Interviewer: The target is a lipocalin-like domain-containing protein from Bacteroidota.

Target sequence: MLKSRYLLIPCVILMCACGIGTNDPIIGKWQVVKEVNKIKDAKIDTTTIKISNFTYNQFNFKTAKNLEITTKAKKSSYDYSINDRVLRFVADGKTTHYGIQKVDQDSLVLYREENWANTIRISSTLYFKKVE

Starting nanobody, numbered sequentially: QVQLQESGGGLVQAGGSLRLSCAASGSTDDIFWMGWYRQAPGKEREQVAGIFITGTTEYADSVKGRFTISRDNDTVYLQMNSLKPEDTAVYYCAAPPWNSILSSGRPAYWGQGTQVTVSS

The two are predicted to dock like this:
């Protein structure tokens, strides 16, 4: 497959998921070591913080296009893309996105924020270590 | 692992009252919200009321002023007053986990449901 003759000029024009190469440090298997969740309640002006170790949870960037997520309950596979340090994939008919706050050979940090109610905002920061 | 168990459903005449309870057990530190959904025959499940661990409450417009949600430790109560035949449904207790990978704005833990029937 020879997309490369067009890739420099029309990455957006070809149907390619322009993103990361196979040498990208995010490629490989990552184990969650810490999750920091925050609930910001604007109605009472508080922030509640929960720190958890969900060590069953893994993200495996198997290729530049395939992400496998393992939880305690199941293992699921998704087509993903990364643009401008935002990881995106569709799960259960809904686009999921994470900001990539850090990625190097040993560490990956993902961030997500959702509005749960008009006055409630929930954010999650996932800390990973590379699996061997 | 969180288990949710509802109780308090039953048959009541219009204008009457019922109090539903939902007891959470297991890894209850995982819960930041607990609430009630209901499903009438032939209708979609709808959110009725919820309470965040912060104490903030929310209600569907159809039940405001009649229903009150409250929390005592790992148990959530729904006080239902001035009941109408339209309130007839199976009521489900629900909670999402803190685990953000499982959470997409929808509860992951559900009770088995308790029937509320309001006769005219």
């Amino acid at each position: 497959m020879l997309k490369s003759r067009y890739l420099l000029i029309p990455c957006v024009i070809l149907m390619c998921a322009c993103g990361i190469g196979t040498n990208d440090p995010i490629i490989g298997k990552w184990q969650v070591v810490k999750e920091v969740n925050k609930i910001k309640d604007a109605k009472i002006d508080t922030t509640t913080i929960k720190i958890s170790n969900f060590t069953y949870n893994q993200f495996n960037f198997k290729t530049a296009k395939n992400l496998e997520i393992t939880t305690k309950a199941k293992k699921s596979s998704y087509d993903y893309s990364i643009n401008d340090r935002v990881l995106r994939f569709v799960a259960d008919g809904k686009t999921t996105h994470y900001g990539i706050q850090k990625v190097d050979q040993d560490s990956l940090v993902l961030y997500r924020e959702e509005n749960w109610a008009n006055t409630i905002r929930i954010s999650s920061t996932l800390y990973f270590k590379k699996v061997e | 692992q969180v288990q949710l168990q509802e109780s308090g459903g039953g048959l009541v005449q219009a204008g009457g009252s019922l109090r539903l309870s939902c007891a959470a057990s297991g890894s209850t530190d995982d819960i930041f919200w607990m609430g009630w959904y209901r499903q009438a025959p032939g209708k979609e499940r709808e959110q009725v009321a919820g309470i965040f661990i912060t104490g903030t409450t929310e209600y569907a417009d159809s039940v405001k002023g009649r229903f009150t949600i409250s929390r005592d430790n790992d148990t959530v109560y729904l006080q239902m007053n001035s009941l109408k035949p339209e309130d007839t449904a199976v009521y489900y207790c629900a909670a999402p986990p803190w685990n953000s990978i499982l959470s997409s704005g929808r509860p992951a833990y559900w009770g088995q449901g308790t029937q509320v029937t309001v006769s005219s």

Designer: Every structure and binding outcome here is predicted, and none is measured.

Interviewer: What is the expected outcome of T56I with P96V?

Designer: Binding is likely impaired. In the binder's CDR2, Thr56 hydrogen-bonds to target Asp41, whereas isoleucine can only rest against Asp41 and Ile120. Binder Thr54 loses Asp41 too. In CDR3, Val96 keeps proline's contact with target Trp116. Leaving the aspartate without these polar partners may contribute, but the swaps aren't separated.

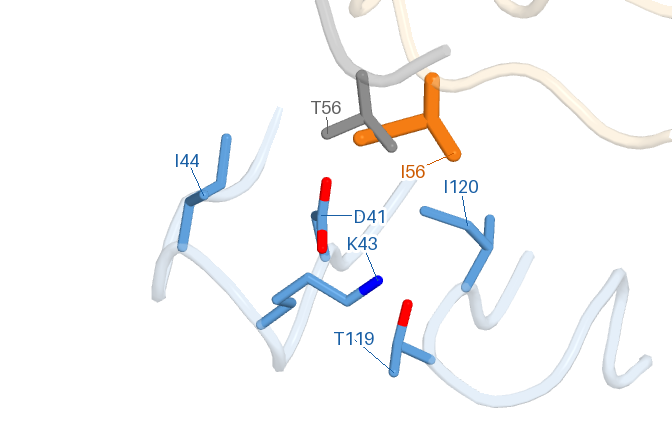
T56I near target Asp41 and Ile120, with the old side chain gray, the new one orange and target residues blue. Only one of the repeated predictions is pictured each time, with dashes for its possible hydrogen bonds; only those that persist from model to model count as bonds in the text.

Interviewer: Would F32V, P96E, W98F and S100W be worth keeping?

Designer: Not especially; predicted binding barely changes, so the parent sequence stays. Val32 in CDR1 and Glu96 still touch target Trp116. Phe98 gives up a backbone hydrogen bond to target Asn37 but adds contact with Lys38 and Ile122. Trp100 trades serine's hydrogen bonds to target Glu35 and Arg112 for packing against Arg112. Gains and losses may cancel.

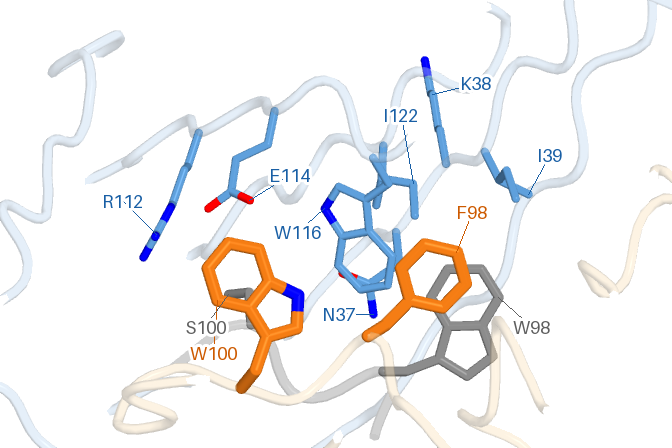
W98F and S100W near target Asn37, Ile39 and Arg112.

Interviewer: How would D30E, E58K, G105A and R106L change the interaction?

Designer: They would weaken it greatly in the prediction, leaving no reliable pose. The original residues only graze the target, Gly105 and Arg106 doing so near its Trp116, so the contacts don't explain the drop.

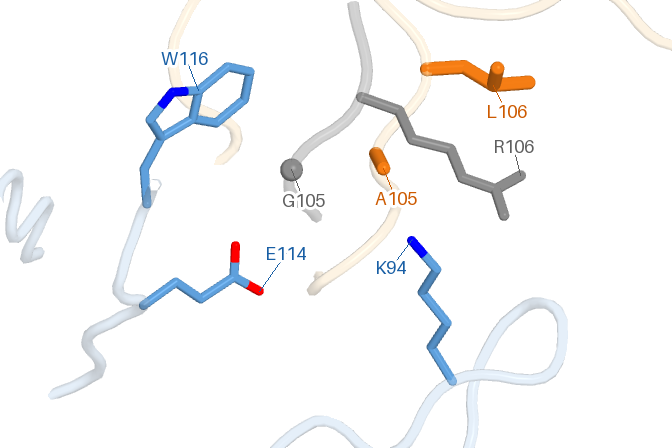
G105A and R106L near target Lys94, Glu114 and Trp116.

Interviewer: Is binding gained or reduced with F32I, T56Y, W98F and S100F?

Designer: Sharply reduced, the prediction says, with no trustworthy complex. The swaps remove side chains that hydrogen-bond to target Asp41 and Glu35 and alter both aromatics touching its Ile122 or Ile39 from CDR1 and CDR3. W98F was tolerated in other company, so I can't single it out.

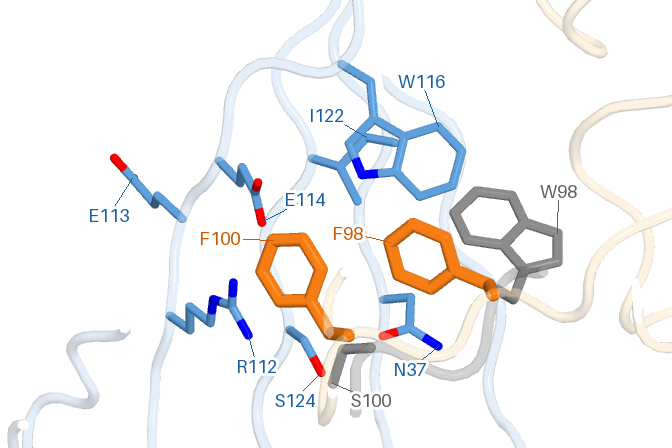
S100F and W98F near target Asn37, Arg112 and Trp116.

Interviewer: How would you categorise I101W, G105D and P107F?

Designer: As affinity-enhancing in the model, and this design becomes the parent sequence. Ile101 lay against target Asn57 and Phe59. In a shifted pose, Trp101 packs against target Arg112 and hydrogen-bonds to Tyr98, while binder Trp98 reaches target Ile122. Tryptophan's broad ring and hydrogen-bond donor plausibly suit that spot. Asp105 only brushes target Lys74 and Phe107 makes no lasting contact, but the credit belongs to all three swaps together.

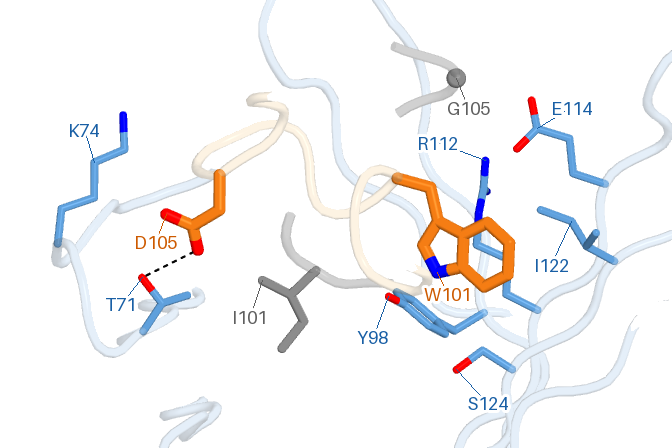
I101W and G105D near target Lys74, Tyr98 and Arg112, with the old binder laid onto the new pose.

Interviewer: What do you expect from T54Y with T56K?

Designer: Binding is likely much worse, and no dependable pose emerges. Both CDR2 threonines hydrogen-bond to target Asp41, and Thr54 also touches Ile39. Lysine could in principle pair with an aspartate, but these larger side chains may not fit where the short hydroxyl-bearing ones do.

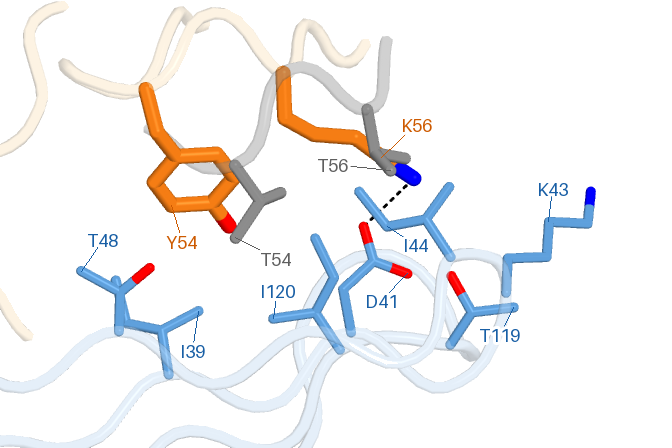
T54Y and T56K near target Ile39, Asp41 and Lys43.

Interviewer: Are F52V, T54Y, E58D and D105Q worth adopting?

Designer: No, predicted binding declines steeply, again without a settled pose. Binder Phe52 covers a hydrophobic patch formed by target Ile39, Trp116 and Ile120, and valine probably cannot span it. Thr54's hydroxyl is displaced as well. Glu58 and Asp105 had only glancing contacts.

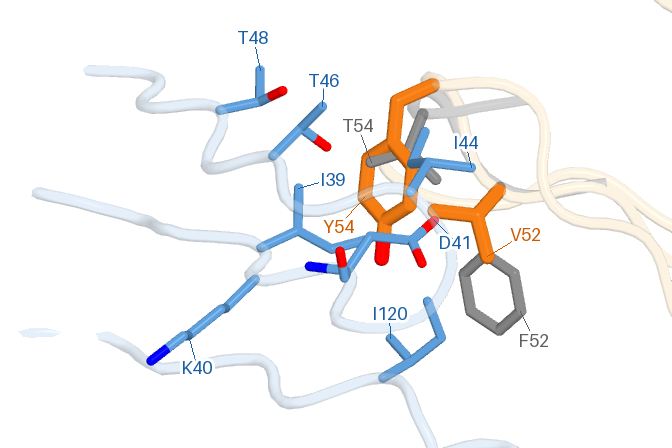
T54Y and F52V near target Ile39, Asp41 and Ile120, with the variant laid onto the earlier design's pose.

Interviewer: What would F52V, S103K and D105G do to the interaction?

Designer: They are predicted to weaken it greatly. The pose shifts, and Val52 keeps target Ile39 and Ile120 but misses Trp116. Binder Thr54 loses target Ile39, Trp98 loses Ile122, and neither Lys103 nor Gly105 holds a contact. That fits a need for a large ring at 52, without isolating it.

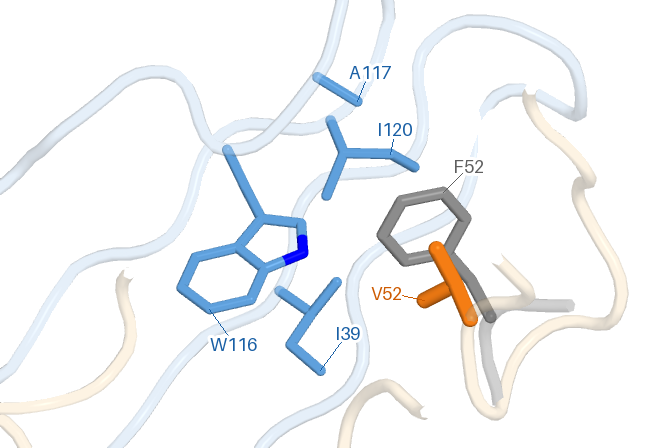
F52V near target Ile39, Trp116 and Ile120.

Interviewer: Do F32V, F52N, T56L and S104I gain or reduce binding?

Designer: They reduce it heavily in the model, which cannot place the binder with confidence. Both phenylalanines against target Trp116 are gone, and leucine cannot make Thr56's hydrogen bond to target Asp41. Ser104 only skimmed target Lys74. F32V was tolerated earlier with Phe52 present, so losing both rings may be too much.

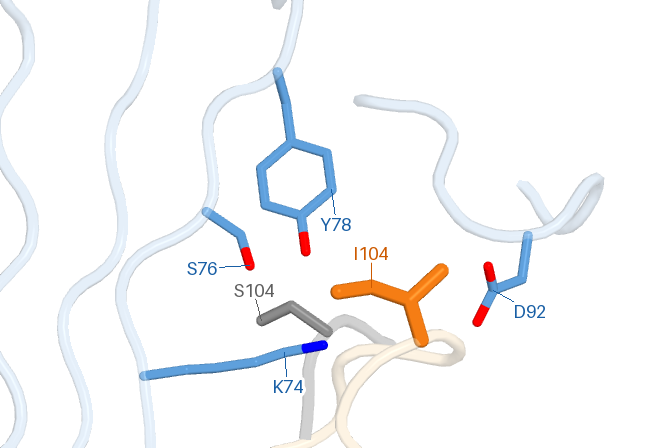
S104I near target Lys74, Tyr78 and Asp92, with the variant laid onto the earlier design's pose.

Interviewer: Which category do D29R and D105Y fall into?

Designer: Strongly affinity-reducing, by prediction, with no credible pose. Asp29 in CDR1 forms a salt bridge with target Lys50, and arginine would put like charges together. Tyr105 also removes a negative charge near target Lys74. Either could matter.

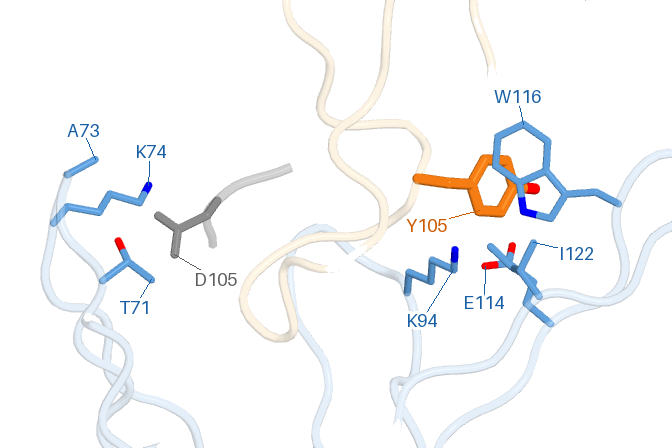
D105Y near target Thr71, Lys74 and Lys94, with the variant laid onto the earlier design's pose.

Interviewer: What is the outlook for P96A, S103L, S104G and A108G?

Designer: Binding is likely improved, and this is the new parent sequence. Ser103 hardly met the target. With the pose shifted, Leu103 nestles against target Ile69, Thr71, Lys74 and Tyr78, and its backbone hydrogen-bonds to Tyr78. A nonpolar side chain plausibly suits that largely greasy surface. Ala96 retains target Trp116, and binder Asp30 gains a salt bridge with target Lys50. The glycines touch little, though they may help the loop adjust.

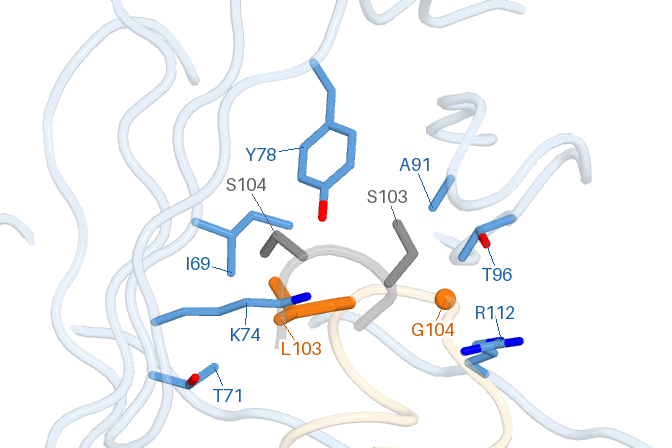
S103L and S104G near target Ile69, Thr71, Lys74 and Tyr78.

Interviewer: Would you keep S27L, T56I and F107V?

Designer: No need; predicted binding is about the same, and the parent sequence stands. Leu27 in CDR1 gains target Lys72, while Val107 loses the Trp116 contact that Phe107 has by now. As before, Ile56 packs on target Asp41 and Ile120, and the hydrogen bonds to Asp41 vanish. Those bonds can apparently be spared here, perhaps offset by gains such as binder Glu58's hydrogen bond to target Trp116.

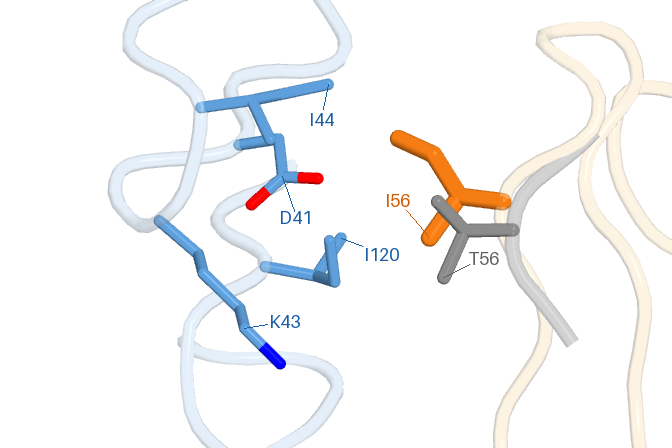
T56I near target Asp41, Lys43 and Ile120.

Interviewer: How would W98D with D105S affect the interaction?

Designer: They would weaken it severely, according to the model. Binder Trp98 lies across target Asn37, Lys38, Ile39 and Ile122. Aspartate gives up all of that for a salt bridge with target Lys50, and binder Ile53 and Thr54 lose Ile39. Ser105 also drops the salt bridge that Asp105 now makes with target Lys74. The new charge pair seems a poor exchange.

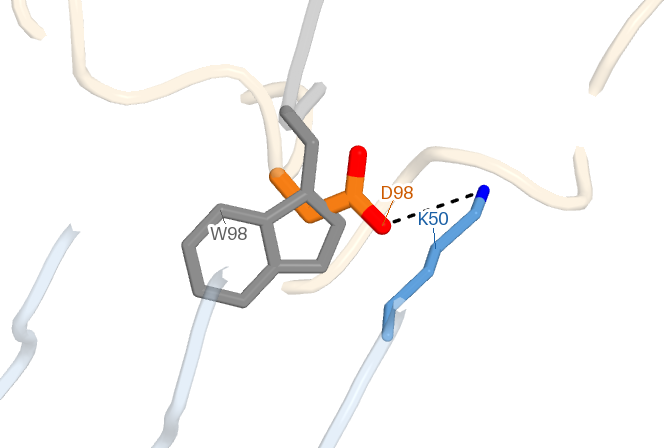
W98D near target Lys50, with the old binder laid onto the new pose.

Interviewer: Is binding gained or reduced with P97T and N99S?

Designer: Gained, in the prediction, so both swaps enter the parent sequence. Neither proline nor threonine at 97 holds a target contact, and Ser99 loses asparagine's hydrogen bond to target Asn57. However, binder Leu102 now settles against target Asn57 and Phe59. The swaps may let the loop seat it better, though their own contacts don't explain the gain.

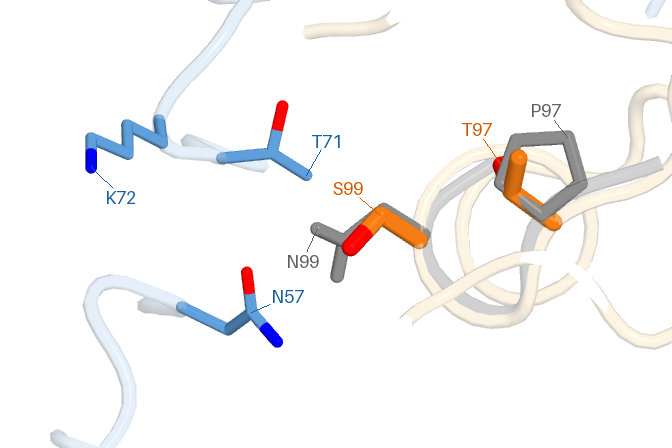
N99S and P97T near target Asn57, Thr71 and Lys72.

Interviewer: How do you classify W98D, R106V, F107M and Y109M?

Designer: As strongly affinity-reducing in the prediction. Asp98 again trades broad packing for a salt bridge with target Lys50. Val106 touches target Lys94 but loses arginine's salt bridge with Glu114 and hydrogen bond to the Trp116 backbone. Binder Trp101 loses its bond to Glu114 too. Met107 keeps target Trp116, and Met109 makes no steady contact. Both designs with Asp98 fare badly, which suggests the ring matters.

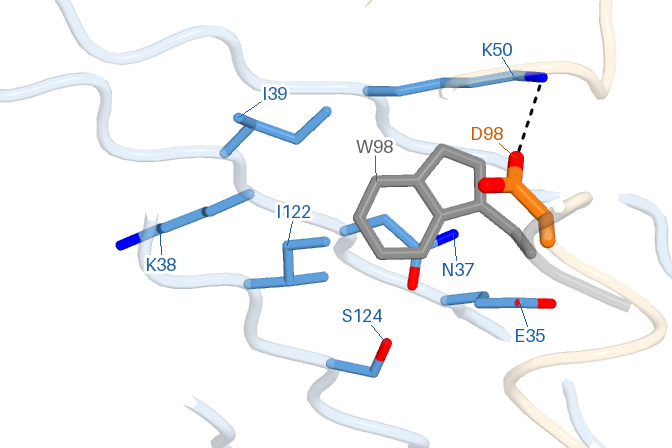
W98D near target Asn37, Ile39, Lys50 and Ile122.

Interviewer: Which design is best overall?

Designer: The one carrying I101W, G105D and P107F, then P96A, S103L, S104G and A108G, then P97T and N99S. All are in CDR3. Its modelled interface is confident, and its predicted binding is far better than the start's.

Final sequence: QVQLQESGGGLVQAGGSLRLSCAASGSTDDIFWMGWYRQAPGKEREQVAGIFITGTTEYADSVKGRFTISRDNDTVYLQMNSLKPEDTAVYYCAAATWSSWLLGDRFGYWGQGTQVTVSS

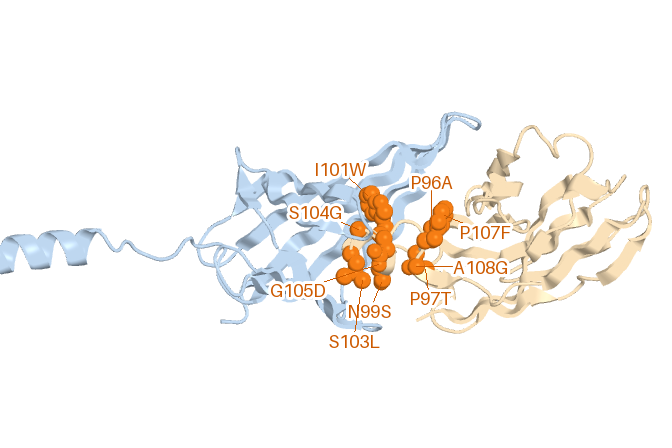
The final complex, with the target pale blue, the binder pale orange and side chains that differ from the start as orange spheres.

Interviewer: What does this target want from a binder?

Designer: The predictions favor hydrophobic coverage of target Ile39, Trp116, Ile120 and Ile122, supplied by binder Phe32, Phe52, Ile53 and Trp98. Rings at 52 and 98 look the most worth keeping. They also favor Trp101 along target Arg112 to Glu114 and Ile122 to Ser124, Leu102 against Asn57, Phe59 and Leu126, and Leu103 against Ile69, Thr71 and Lys74.

For polar partners, the best design pairs binder Asp105 with target Lys74, Arg106 with Glu114, and Thr54 and Thr56 with Asp41, although isoleucine at 56 can be tolerated.

The predictions argue against small residues at 52, aspartate at 98, tyrosine at 54 and a positive charge at 29, facing target Lys50. Each appears only alongside other swaps, so these cautions remain inferences.